Mutating a minibinder against a Caulobacteraceae metal-binding protein

A loop cysteine, followed directly by a histidine, is the most distinctive residue of this site on a metal-binding protein from Caulobacteraceae. Around it lie more cysteines, two methionines and several polar side chains, mostly in loops.

Target sequence: MTRFTPVSPMARRTVLLGAAAAATLLAGCAKAADPLAIQVYKTPVCACCGKWIDALASAGLKPRVSVLNDLTSVRATYGVPDALSSCHTARIGGYTIEGHVPPADILRLLRERPKALGLVLPGMPIGSPGMEIAGAPSEPYATLLLLDAKGSTRVFARHG

Starting binder, 64 residues: MNILERLYKNGDITDDMFSEIKYRLEVEQGGDYSAEGIRAVLEKHFTPKMARVIWRRVLEVAAQ

In silico complex, binder last:
Amino acid sequence: MTRFTPVSPMARRTVLLGAAAAATLLAGCAKAADPLAIQVYKTPVCACCGKWIDALASAGLKPRVSVLNDLTSVRATYGVPDALSSCHTARIGGYTIEGHVPPADILRLLRERPKALGLVLPGMPIGSPGMEIAGAPSEPYATLLLLDAKGSTRVFARHG
Amino acid sequence: MNILERLYKNGDITDDMFSEIKYRLEVEQGGDYSAEGIRAVLEKHFTPKMARVIWRRVLEVAAQ
């Protein structure tokens, strides 16, 4: 009853290879979510579509915008600390994007798929997408990898 | 027009800056669109360099 001995080493390797092929076929039968679809949640107070959303589209992402009265439940669900929050929160590929994160950093995140909650860019630095000011030079800033709901981060990409 | 709207119409701030400041004024400052309300938002949520740039333009608009 509790003697579930594994099959022989050769049969186990053959089964694993076969299982990998079957998993590939099952993935091909199910409709996968569009890997470039990015869901953006914003409040009515944050009424503009914004230059950041336009930058996402220009980079080949497919933004979908939902207006919610309150983002508190979305942020709690996806582990965004209040101190790192902005007037919108976005979801893509199982990751949360908070702040005006450059689209190239989002594309790199999806390519590398690190173990993390997502990306954050606090403070609205000059020169981040949608935060460009005519006559003011861009400031250096970093996109941060959000590691956990306690707000632990590390540098993901440096700009400027 | 309030100060924030004047900054926006002048091209001093982008759509995105307008949205972020407006959001914080409404949810944290009780809808206080005065220079003092804007200053509190800038000090709390923007980098020091961005805050200084916008505040200078707030002062210029307020002096008109």

Every structure here is a computed model, and every gain, loss or tie is an estimate with no measurement behind it. Each design mutates one binder residue and is compared with the baseline, the best design up to that point.

Design 1. T47K replaces a binder loop threonine that touches the target's Gly123, Pro125 and Glu139, hydrogen bonding to Glu139 and, backbone to backbone, to Gly123. Predicted affinity falls. Lysine keeps the backbone bond but loses Glu139 altogether. Despite its opposite charge, it is probably too long to meet the carboxylate where the short hydroxyl does.

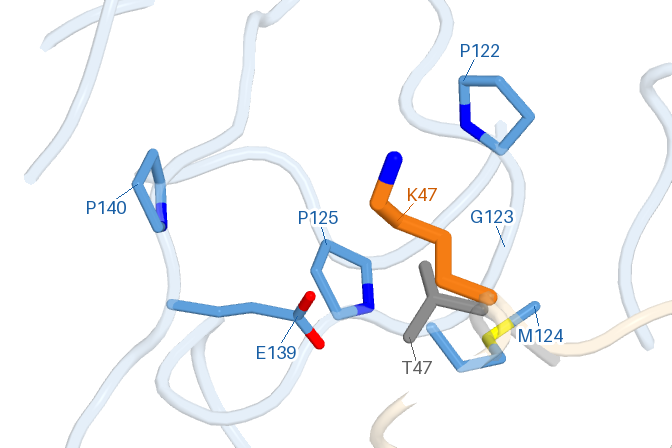
T47K near the target's Gly123, Pro125 and Glu139, with the old side chain in gray, the new one in orange and target residues in blue. Each close-up shows one of several predicted models, with close polar atoms joined by dashes; a bond that most other predictions lack is treated as absent in the text.

Design 2. Y23A removes a ring in binder helix 2 that rests against the target's Thr43 and Cys87 and hydrogen bonds to Arg75. The design comes out far behind in the prediction. No reliable binding pose emerges, so there are no new contacts to read, but a methyl group presumably replaces neither the ring's surface nor its hydroxyl.

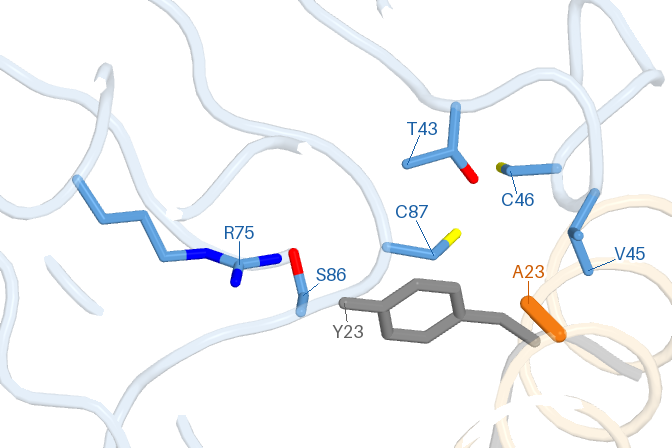
Y23A laid onto the earlier design's pose, beside the target's Thr43, Arg75 and Cys87.

Design 3. Y23V puts a branched hydrophobe in place of the same tyrosine, the partner of target Thr43, Cys87 and Arg75. Predicted affinity falls steeply. Again the model cannot place the binder with confidence, which suggests that a short greasy side chain lacks the reach needed here.

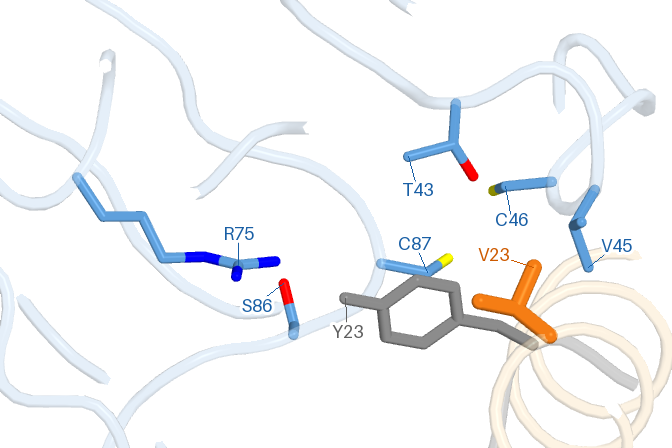
Y23V laid onto the earlier design's pose, with target residues Thr43, Arg75 and Cys87.

Design 4. S19A takes the hydroxyl off a helix 2 serine lying against the target's Cys46. The modelled interface holds level, and serine stays. Alanine makes the same contact, while binder Tyr23 picks up target Ser86. The hydroxyl appears to contribute little.

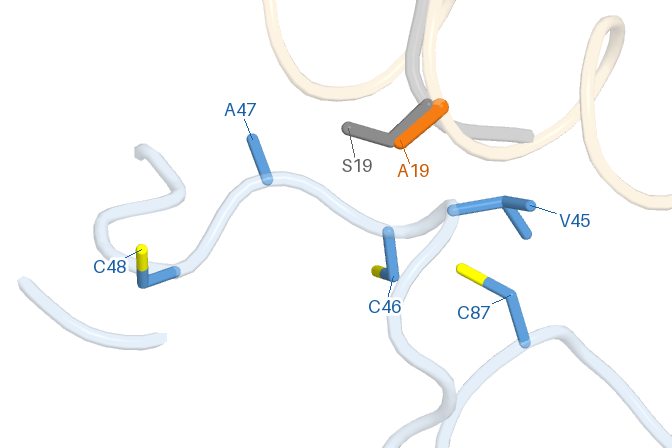
S19A next to the target's Cys46, Ala47 and Cys48.

Design 5. K22S shortens a helix 2 lysine that leans on the target's Val45. Predicted affinity rises, and this becomes the baseline. Serine only grazes Val45, but binder Glu20 gains a hydrogen bond to target His100. Shedding a long, flexible chain may let the helix settle better, though the contacts do not establish the cause.

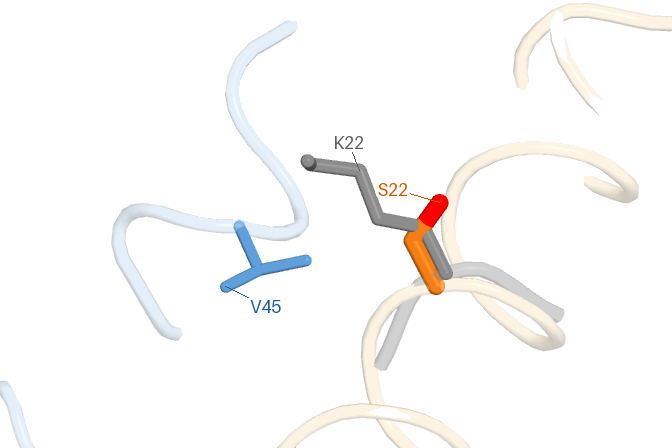
K22S opposite the target's Val45.

Design 6. K49L exchanges a helix 4 lysine that contacts the target's Ile126 and Glu139. The modelled interface deteriorates. Leucine touches both residues too, so the contacts alone do not explain it. A plausible cost is the loss of positive charge near Glu139.

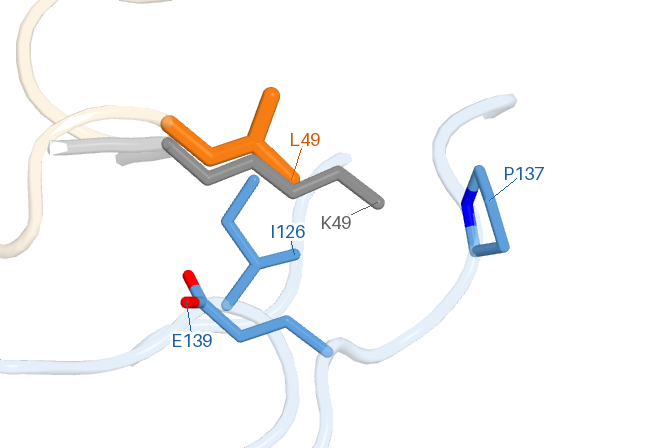
K49L with target residues Ile126, Pro137 and Glu139.

Design 7. Y23H tries a smaller aromatic ring where tyrosine meets the target's Thr43, Cys87 and Arg75. It comes out behind in the prediction, though less severely than alanine or valine did. Histidine retains only Cys87, and binder Glu20 loses target Ser86. A ring seems to do part of the job, with tyrosine's length needed to reach the other partners.

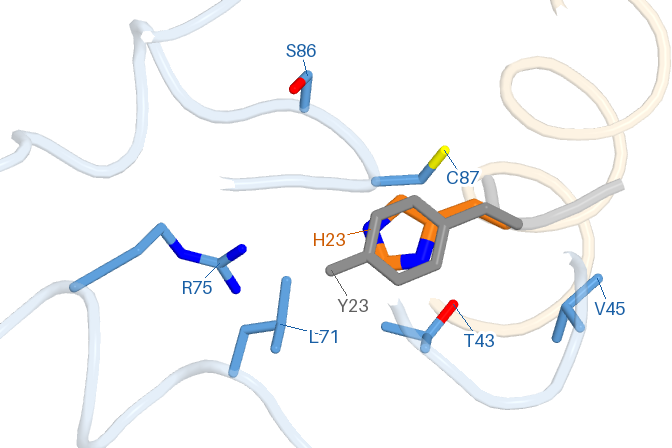
Y23H among the target's Thr43, Leu71, Arg75 and Cys87.

Design 8. D16Y replaces a helix 2 aspartate nestled among the target's Gly50, Lys51, His100 and Gly130, where it hydrogen bonds to His100 and to the backbone of Lys51 and Trp52. Predicted affinity falls sharply. Tyrosine touches His100, Gly130 and Met131 but makes none of those bonds. Binder Thr14 trades its packing against target Lys51 for Gly130, and binder Glu20 loses its His100 bond. Backbone amides at the start of a helix suit a compact carboxylate, which a bulky ring probably cannot imitate.

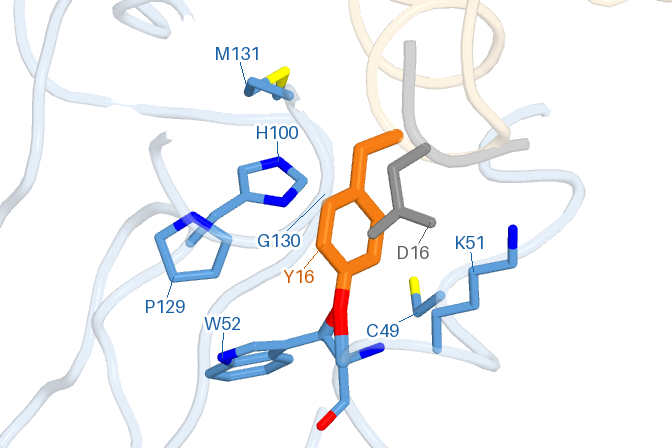
D16Y near the target's Lys51, Trp52, His100, Gly130 and Met131.

Design 9. D15E lengthens the neighboring binder aspartate, which touches the target's Cys48. Predicted affinity is essentially unchanged, so the baseline stands. Glutamate keeps Cys48 and reaches Gly50, bonding to its backbone, while binder Glu20 loses its bond to target His100. The two changes may cancel.

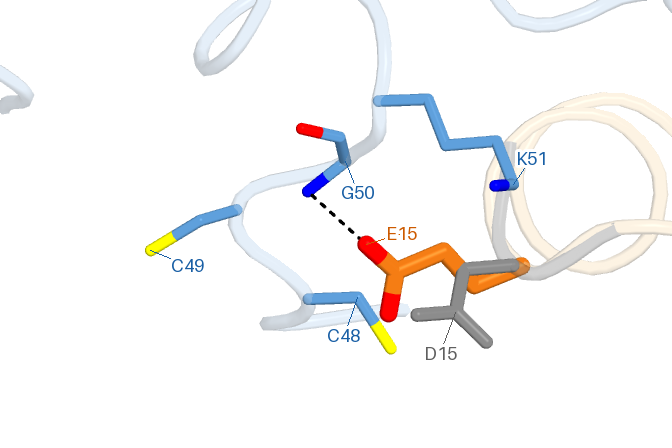
D15E alongside the target's Cys48 and Gly50.

Design 10. F46W enlarges a binder loop phenylalanine that sits on the target's Met124. The modelled interface deteriorates markedly. Tryptophan bonds to the Met124 backbone and reaches Ile126, and binder Glu20, Ile21 and Tyr23 gain contacts. However, binder Thr47 loses its backbone bond to target Gly123, Tyr23 leaves target Thr43, and Arg24 loses its bond to the target's Ser85 side chain. The larger ring seems to shift the binder out of its earlier fit.

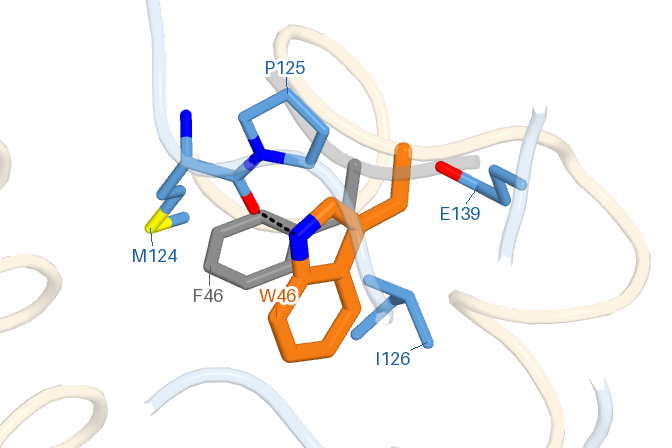
F46W with the old binder laid onto the new pose, beside the target's Met124, Pro125 and Ile126.

Design 11. R24F swaps out a helix 2 arginine that hydrogen bonds to both the backbone and side chain of the target's Ser85. The design comes out ahead in the prediction and is carried forward with Ser22. Phenylalanine gives up those bonds and lies against Ser86. Hydrogen bonds that compete with water can be worth little, and a rigid ring may cover this patch at lower cost.

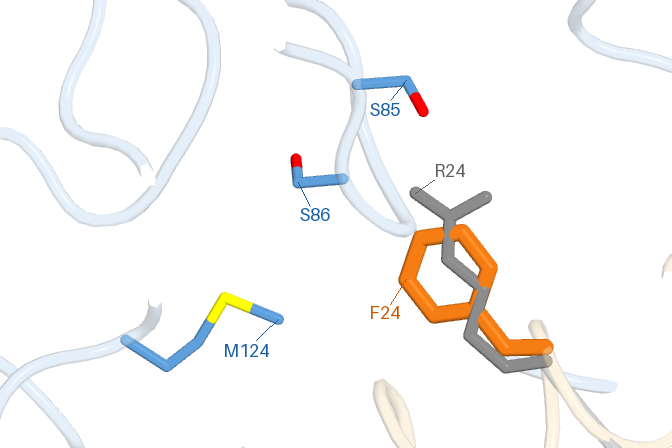
R24F beside the target's Ser85, Ser86 and Met124.

Design 12. F46T puts a small polar residue in place of the ring on target Met124. The prediction shows a tie, and phenylalanine is retained. Threonine still touches Met124, while binder Met50 gains that residue and binder Val53 gains target Ile126. Helix 4 apparently makes up for the missing ring.

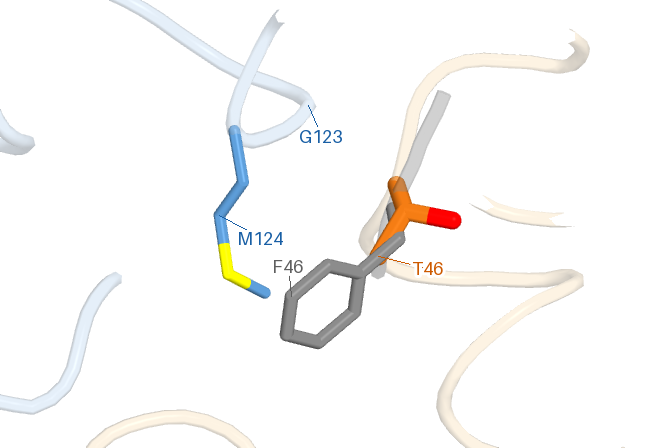
F46T next to the target's Gly123 and Met124.

Design 13. D16Y is tried on the baseline that now carries Phe24, where aspartate still bonds to the target's His100 and the Lys51 and Trp52 backbone. Once more, predicted affinity falls a long way. Tyrosine touches His88, His100, Gly130 and Met131 and bonds to His88, while binder Glu20 loses its His100 bond. The new bond seems a poor substitute for the aspartate's network.

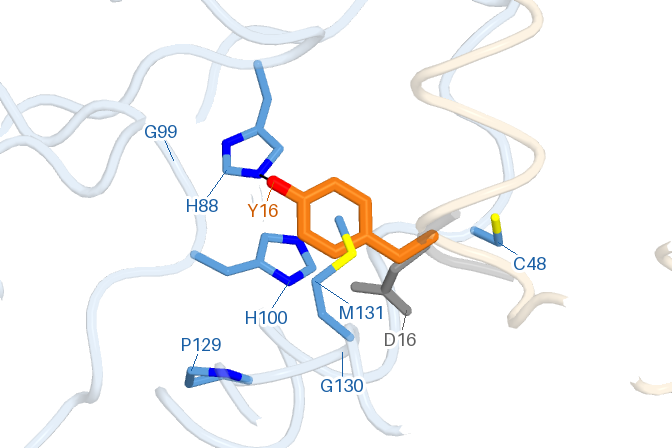
D16Y among the target's His88, His100, Gly130 and Met131.

Design 14. F46Y adds a hydroxyl to the binder ring resting on target Met124. This design comes out far behind in the prediction. The Met124 contact survives, binder Val53 gains target Ala136, and binder Glu20 loses target Ser86, modest changes that hardly explain the loss. Since tryptophan also fares badly and threonine is tolerated, there may be no room for anything larger than phenylalanine.

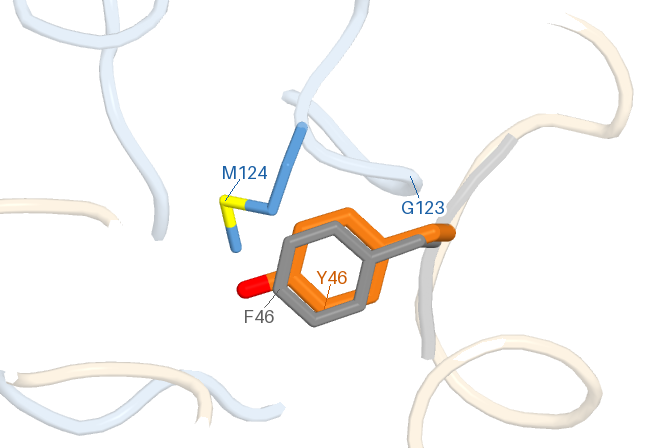
F46Y facing the target's Gly123 and Met124.

Design 15. H45R replaces a helix 3 histidine that only skims the target's Gly123 and Met124. The modelled interface improves, giving a new baseline. Arginine forms a salt bridge with Asp82 and hydrogen bonds to the Asp82 backbone and to Ser85. Its length and charge likely put an underused position to work, engaging the serine that Arg24 once held.

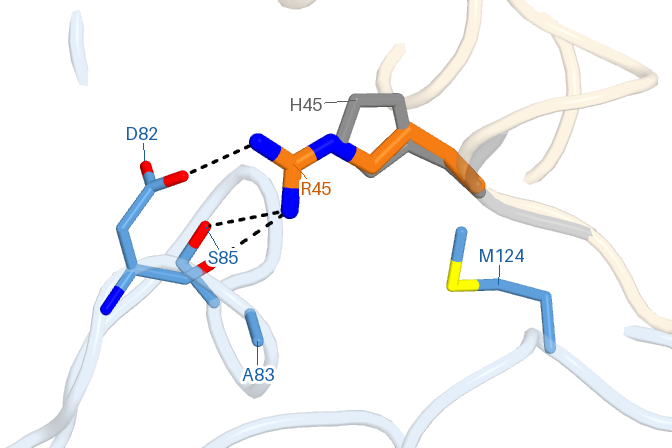
H45R with target residues Asp82, Ser85 and Met124.

Design 16. R45I substitutes a hydrophobe for that arginine, the partner of target Asp82 and Ser85. Predicted affinity falls heavily, and arginine stays. Isoleucine touches only Met124. Binder Thr14 loses target Lys51 and binder Glu20 loses its bond to target His100. Binder Glu28 is no longer close to the like charge of Asp82, but that relief seems small beside the loss of arginine's polar bonds.

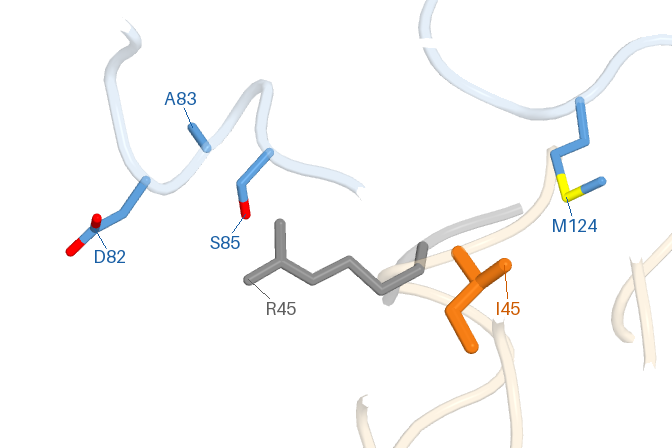
R45I near the target's Asp82, Ser85 and Met124.

The best design overall is design 15, which combines K22S, R24F and H45R. It comes out far ahead of the start in the prediction, and its interface is modelled with confidence.

Final binder: MNILERLYKNGDITDDMFSEISYFLEVEQGGDYSAEGIRAVLEKRFTPKMARVIWRRVLEVAAQ

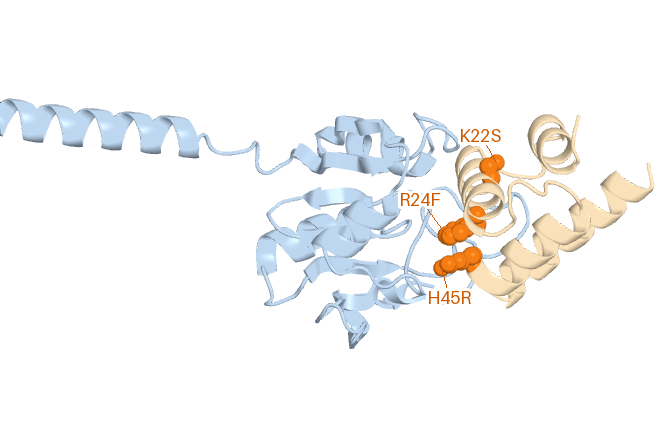
The whole final complex, with the target in pale blue, the binder in pale orange and side chains that differ from the start as orange spheres.

For this target, the predictions favor three anchors on the binder: Asp16 against the backbone of target Lys51 and Trp52, Tyr23 spanning target Thr43, Cys87 and Arg75, and Arg45 paired with target Asp82 and Ser85. They also favor a small residue at binder position 22, phenylalanine at 24, and Thr47 and Lys49 beside target Glu139. Position 46 takes phenylalanine or threonine, and positions 15 and 19 tolerate the conservative swaps tried. Binder Glu20 bonds to the target's Cys87 backbone, and binder Met17, Met50 and Val53 cover the hydrophobic patch of target Ile126, Met131 and Ile133, though none of these binder residues is tested by mutation. The predictions argue against a bulky ring at 16, a shorter side chain at 23, an aliphatic residue at 45 or 49, lysine at 47, and anything larger than phenylalanine at 46.